Substitutions in a minibinder against nicotinamide-nucleotide adenylyltransferase

The target is nicotinamide-nucleotide adenylyltransferase, with the sequence: MTTGLFIGRFQPFHNAHLRNVRGALKEVDMLVIGIGSSDKERTQENPFSAKERKEMISAALDNEGISSFTIVELPDFADDGQWMDCVRTAAPDADIVFVGNDEAKEFFEKRGCTVRKLPFVKGISGTIVRGMMRGGKEWEPLVPPAIHQYIFQNNLLRYVQ

The starting binder, which is the first baseline, has the sequence: MRTRREIVELLYEALENAVDEYVENPTPENIKAIRIILRAIKRLWKKAGISALSPSDRDDVEELEQHISAEGGEPEEEDEEEVEELLEELD

Structure prediction before any mutation:
Amino acid sequence: MTTGLFIGRFQPFHNAHLRNVRGALKEVDMLVIGIGSSDKERTQENPFSAKERKEMISAALDNEGISSFTIVELPDFADDGQWMDCVRTAAPDADIVFVGNDEAKEFFEKRGCTVRKLPFVKGISGTIVRGMMRGGKEWEPLVPPAIHQYIFQNNLLRYVQ
Amino acid sequence: MRTRREIVELLYEALENAVDEYVENPTPENIKAIRIILRAIKRLWKKAGISALSPSDRDDVEELEQHISAEGGEPEEEDEEEVEELLEELD
């Protein structure tokens, strides 16, 4: 069994994240999804709680027929070593770390991890999605339908404004 | 006088506000504002040798930087002076 690790803030989980999850699952049997900044919520850059993000990701992946995953929470630390210790505790069996950029790749490789860089998905950014939510722009097509549904059903846009 | 963590938090606040202006009106001026803030955030990451942010936050910054680069072209030499002015203002 090969296990992957994919870390993001998921504020919110969007279509580029879904594509990355699918890409990772072509290389591994199980994917650990790490919710970063899990101790942050109800701020401009982190409107959604870790619980909300976990439920949204679970609903989106279930709706897509994806079941080979688990979700862990990764709070922030001032020290990179402490953060990495937390990662190793939360995902002790991770064989491959999937990252979206060279800085993250360097970070994990320096610490002895096997790393795969995922193809960049142009045009989707969590920061842009949140700005579109605040501005009343059409953001819904940028996220999986289950994410859109969860946000409306729980009135979560009130935390983005 | 602010700590580096406080400056990074202010930069993220400024970034979200600049994105609000950009999504409402994607002018070259609003694209440049985002570009300058992103450069300031990345400079603090590299200079400090201490991460005020998790690697997951770095991914979000890189995603936005790639989006903005496609919208406004390449970084300019004058950007470094504006980054310095921004960081001095927040200090």

All structures and binding outcomes described here are computed predictions, not measurements.

1. With Asn17Asp in place, the binder is predicted to match the baseline. Asn17, in the binder's first helix, hydrogen-bonds to the target's Gln44, which the aspartate only grazes. That bond appears dispensable, and the baseline stays as it is.

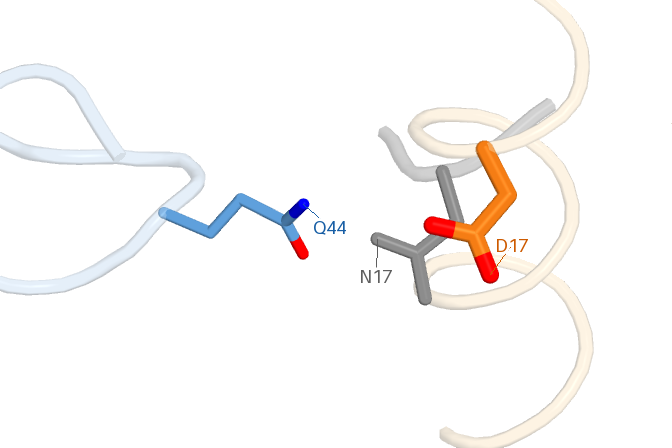
Asn17Asp beside the target's Gln44, with the old side chain in gray, the new one in orange and target residues in blue. Here and below, any dashes link polar atoms that lie close in one sampled model; some don't hold up in repeat predictions, and the text doesn't count them.

2. Asp59Glu, in the third helix, can be called neutral for predicted binding. The aspartate hydrogen-bonds to the target's Asn101. Glutamate, one methylene longer, loses that bond and merely brushes Asn101 and the stretch from Phe6 to Arg9. The baseline is retained.

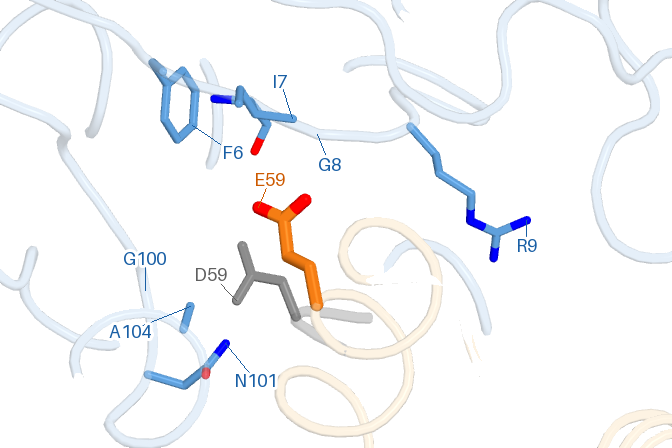
Asp59Glu with the target's Phe6 to Arg9 and Asn101.

3. The modelled interaction between the target and the Pro55Asn variant is essentially unaffected. At the start of the third helix, asparagine rests against the target's Trp83 and Phe107, as proline does, so the ring seems unnecessary. The binder's Glu63 gains a hydrogen bond to the target's His14, but the candidate is not adopted.

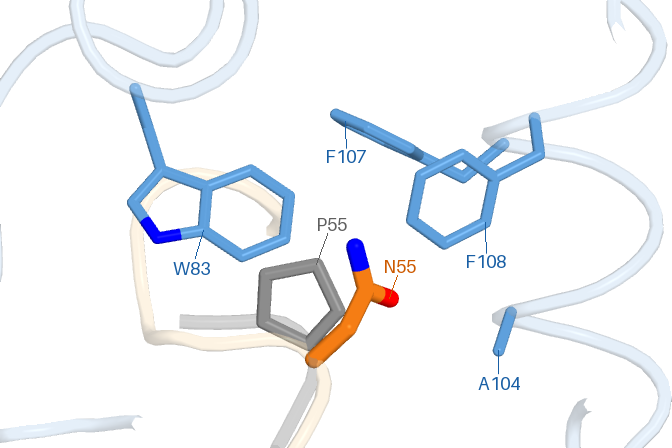
Pro55Asn with the target's Trp83 and Phe107.

4. It seems that Tyr22Ile is inconsequential for predicted binding. This first-helix tyrosine lies against the target's Ile128, which the smaller isoleucine scarcely reaches. A new hydrogen bond from the binder's Asp60 to the backbone of the target's Gly126 may offset the loss. Tyrosine stays.

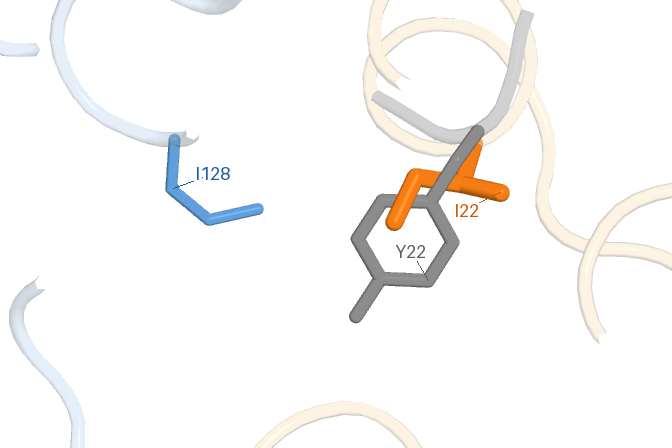
Tyr22Ile beside the target's Ile128.

5. If the binder undergoes Asp59Tyr, its complex is expected to form about as readily. The hydrogen bond to the target's Asn101 again gives way to a glancing contact, with small rearrangements elsewhere. Since both glutamate and tyrosine are tolerated, neither that bond nor the charge looks essential. Asp59 remains.

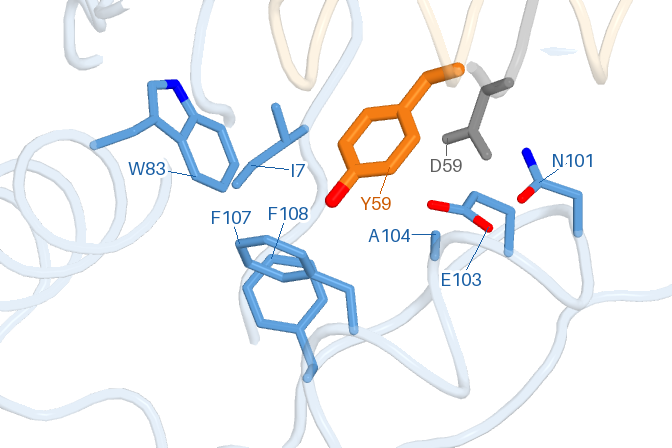
Asp59Tyr with the target's Trp83, Asn101 and Phe107.

6. With Asp20Glu in the first helix, the binder performs like the baseline in the predictions. Either acid lies against the target's Arg134 and forms a salt bridge with it, suggesting that the flexible arginine accommodates both lengths. A few added contacts elsewhere bring no clear gain, and aspartate is kept.

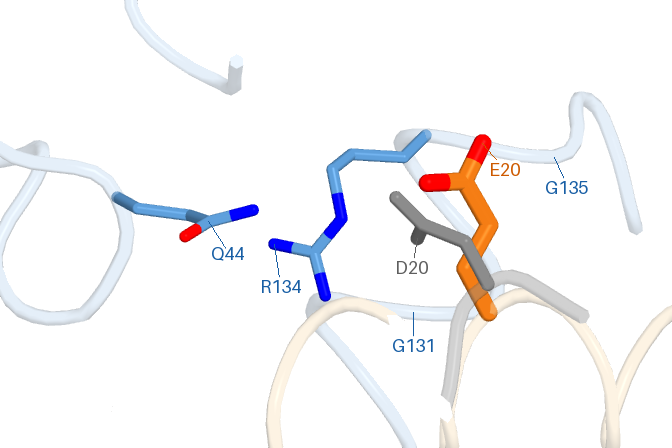
Asp20Glu with the target's Arg134 and Gln44.

7. Gln66Gly counts as neutral for computed binding. Glutamine in the third helix leans on the target's Phe120, whereas glycine, lacking a side chain, makes no lasting contact. This packing apparently contributes little, and the baseline stands.

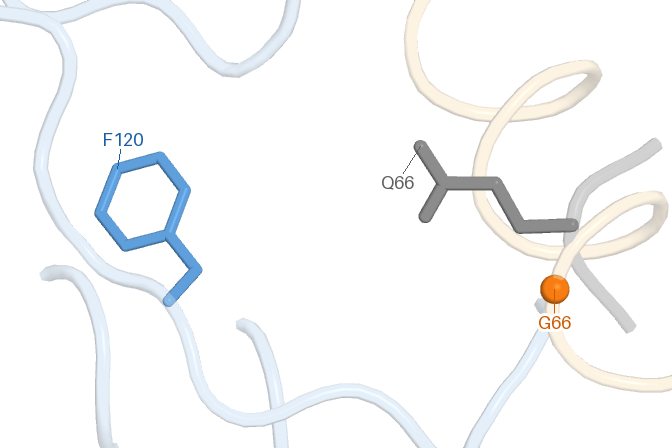
Gln66Gly beside the target's Phe120.

8. The predicted interaction with the Ser51His variant is much the same as with the baseline. Ser51 lies in the loop before the third helix and touches the target's Asp80. Histidine keeps that contact without adding another, and is not carried forward.

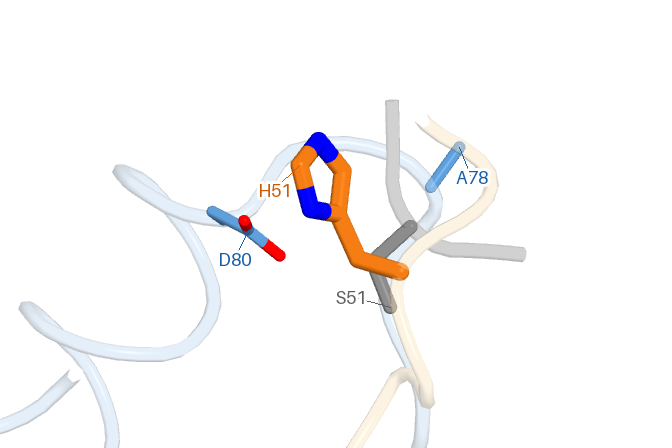
Ser51His with the target's Ala78 and Asp80.

9. Ser51Arg appears to make little difference to modelled binding. Although the nearby target surface is acidic, arginine forms no salt bridge, exchanging the contact with Asp80 for one with Ala78. Together with the histidine result, this suggests a permissive loop position. Serine stays.

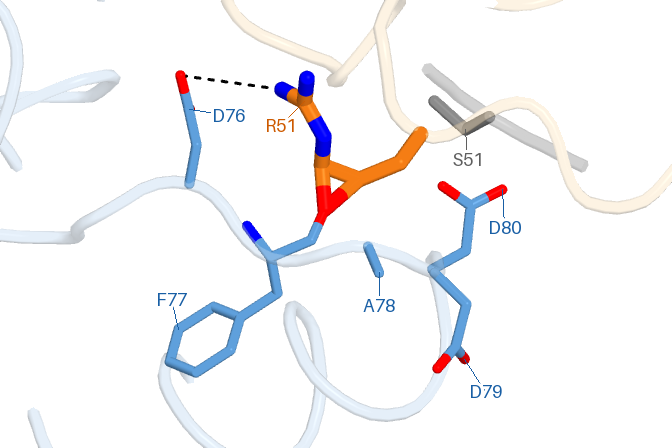
Ser51Arg beside the target's loop from Asp76 to Asp80.

10. If the binder undergoes Leu64His, the complex is predicted to form less readily. Both side chains reach from the third helix to the target's Thr127 and Ile128, but the flat, polar imidazole probably suits this largely nonpolar patch less well. Despite some gains elsewhere, the binder's Val19 also loses its packing on Ile128, and Asp20 its packing on the target's Arg134. Leucine is retained.

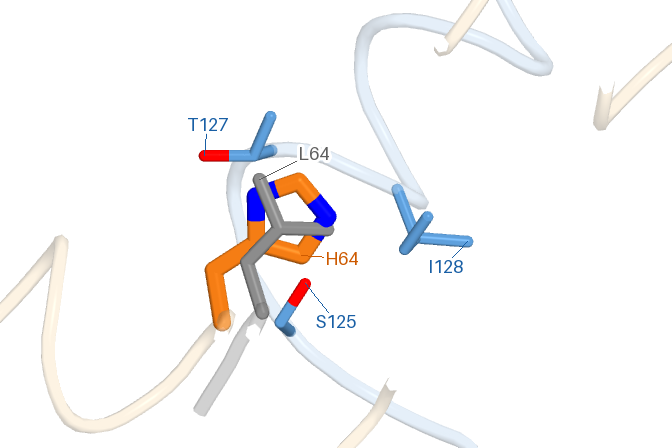
Leu64His with the target's Ser125, Thr127 and Ile128.

11. With Glu62Ile in place, the binder is predicted to outperform the baseline. This third-helix glutamate rests on the target's Asn101 but brings its negative charge close to the target's Glu103. Isoleucine packs against both residues, so the gain plausibly comes from replacing repulsion with close contact. Elsewhere, the binder's Ser54 picks up the target's Asp76, while Glu16 loses its packing on the target's Glu45. This candidate becomes the baseline.

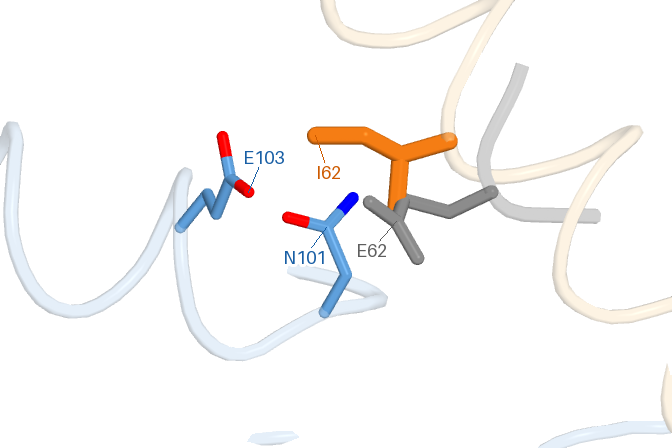
Glu62Ile with the target's Asn101 and Glu103.

12. Trp45Arg, in the second helix, is a setback for predicted binding. Tryptophan has no persistent contact with the target, while arginine forms a salt bridge with its Glu103. Other contacts appear too, although the one between the binder's Ser54 and the target's Asp76 is lost. The contacts do not readily explain the decline; perhaps tryptophan supports the binder's own fold. The substitution is discarded.

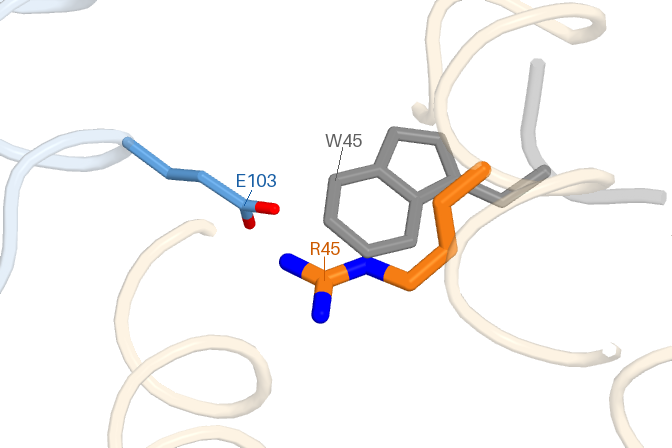
Trp45Arg beside the target's Glu103.

13. The computed interaction with the Pro55Lys variant is about level with the baseline. Proline now contacts the target's Trp83, and lysine reaches Phe107 as well. The binder gains a backbone hydrogen bond from Ser56 to the target's Arg9 but loses that from Asp59 to the target's Asn101. As with asparagine, these aromatic residues seem undemanding about their partner. Proline stays.

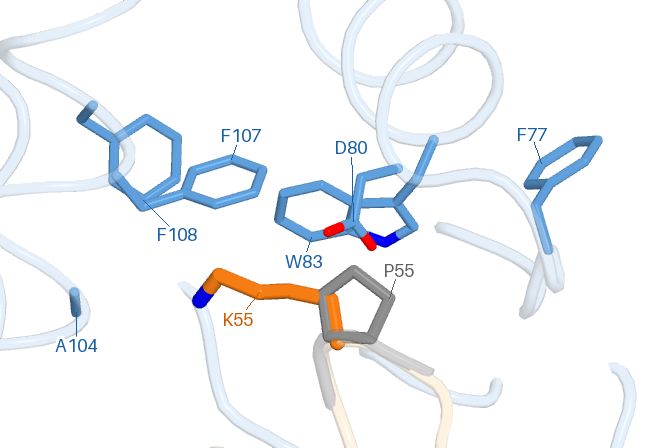
Pro55Lys with the target's Trp83 and Phe107.

14. Val19Trp, placed in the baseline, proves strongly unfavorable to predicted binding. Valine in the first helix sits against the target's Thr127. Tryptophan touches both Thr127 and Ile128, but the binder shifts on the target, pulling its Tyr22 off Ile128 and its Val23 off the target's Gly131. The indole is probably too bulky for the space between the helices. Valine is kept.

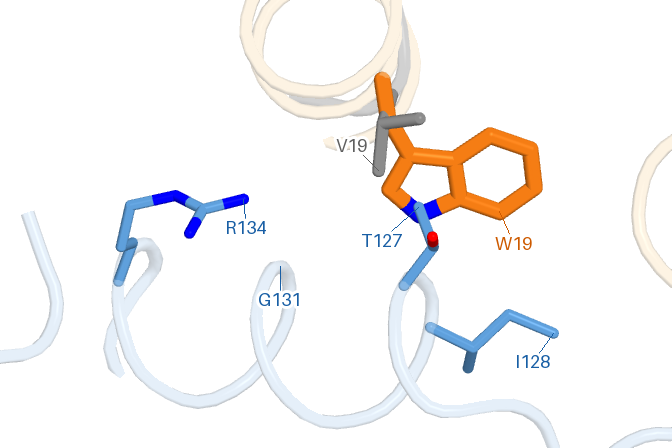
Val19Trp with the target's Thr127, Ile128, Gly131 and Arg134.

15. If the binder undergoes Arg58His, the modelled complex forms less readily. Arginine extends from the third helix into a salt bridge with the target's Asp80. Histidine, shorter and mostly uncharged, settles against the target's Glu103 instead, and the binder's Ile62 loses its contact there. The missing salt bridge is the likely main cost, and the baseline keeps arginine.

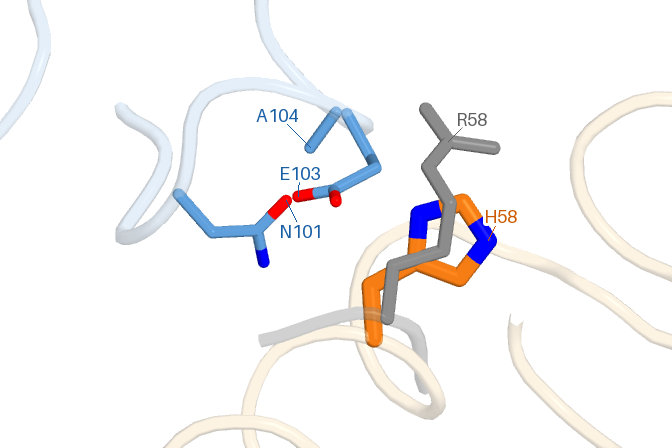
Arg58His with the target's Asn101, Glu103 and Ala104, the old binder being laid onto the new pose.

16. With His67Tyr in place, the binder surpasses the baseline in predicted binding. Histidine in the third helix contacts the target's Gly123 and Ile128. Tyrosine keeps both and extends across Ile124 and Ser125, so its larger ring probably covers this loop more fully. The binder's Glu16 also gains a hydrogen bond to the target's Gln44 and is no longer close to the like charge of the target's Glu45. The candidate, which retains Ile62, is the new baseline.

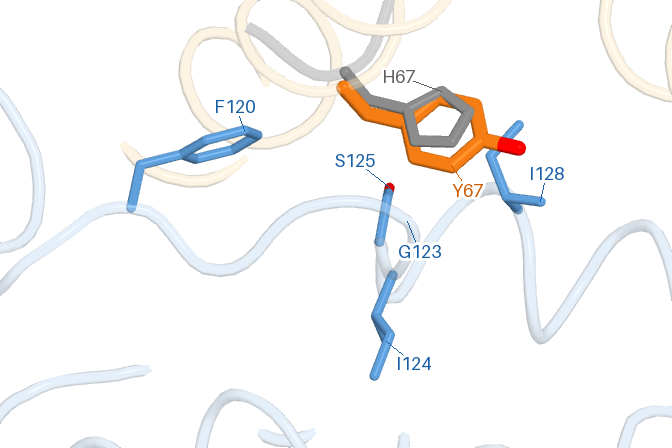
His67Tyr with the target's Gly123, Ile124, Ser125 and Ile128.

17. Ile50Val can be called neutral for expected binding. Neither side chain, in the loop before the third helix, makes sustained contact with the target, so removing a single carbon presumably matters little. The baseline is unchanged.

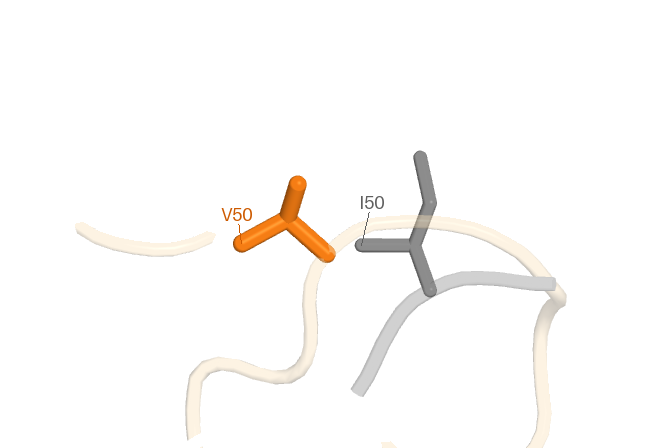
Ile50Val, with no target residue close enough to be drawn.

18. The predicted interaction with the Glu63Ser variant is largely unaffected. From the third helix, glutamate hydrogen-bonds to the target's His14 and Gly126 backbone and lies against Ser125. Serine gives up all of this, and the binder's Ser56 loses the target's Gly36. The contacts do not explain this tolerance, though such bonds may barely repay the cost of stripping water from a carboxylate. Glu63 stays.

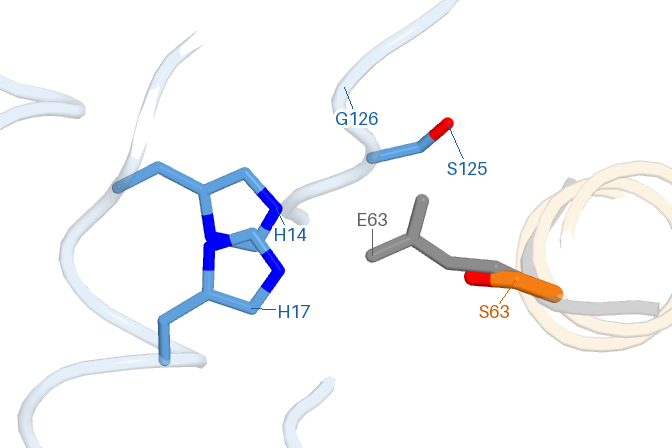
Glu63Ser with the target's His14, Ser125 and Gly126.

The best design overall is candidate 16, which carries Glu62Ile and His67Tyr and is predicted, with a confidently modelled interface, to bind far better than the starting binder. Its sequence is: MRTRREIVELLYEALENAVDEYVENPTPENIKAIRIILRAIKRLWKKAGISALSPSDRDDVIELEQYISAEGGEPEEEDEEEVEELLEELD

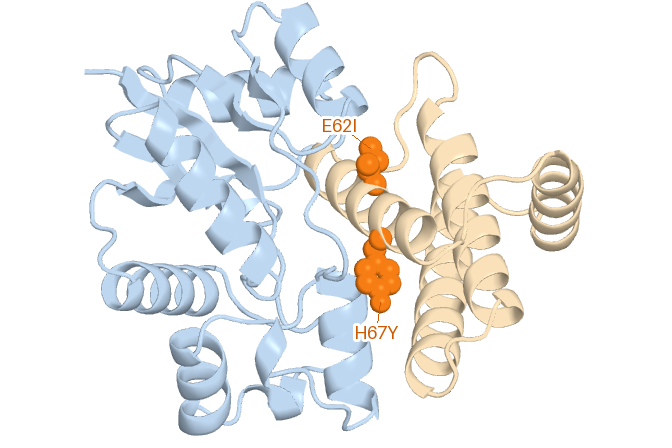
The final complex, with the target in pale blue, the binder in pale orange and the side chains that differ from the start as orange spheres.

The predictions favor a binder whose first and third helices fit closely around the target's Thr127 and Ile128, with a compact side chain at binder position 19, an aliphatic one such as leucine at 64, and tyrosine at 67 to cover the adjoining loop. They favor an uncharged, nonpolar residue at 62, against the target's Asn101 and Glu103, and arginine at 58 to reach the target's Asp80. Tryptophan at 45 is worth keeping despite its lack of steady target contact.

Acidic binder residues meet the target's positive charges: Glu16 and Asp20 pair with Arg134, Glu24 with Lys137, and Asp57 and Asp60 with Arg9. Of these, only position 20 is varied, and it accepts either acid. Binder positions 17, 22, 50, 51, 55, 59, 63 and 66 tolerate the individual substitutions tried, even where hydrogen bonds are lost. The features to avoid, on these predictions, are bulk at 19, a polar ring at 64, negative charge at 62, loss of the salt bridge at 58, and arginine at 45.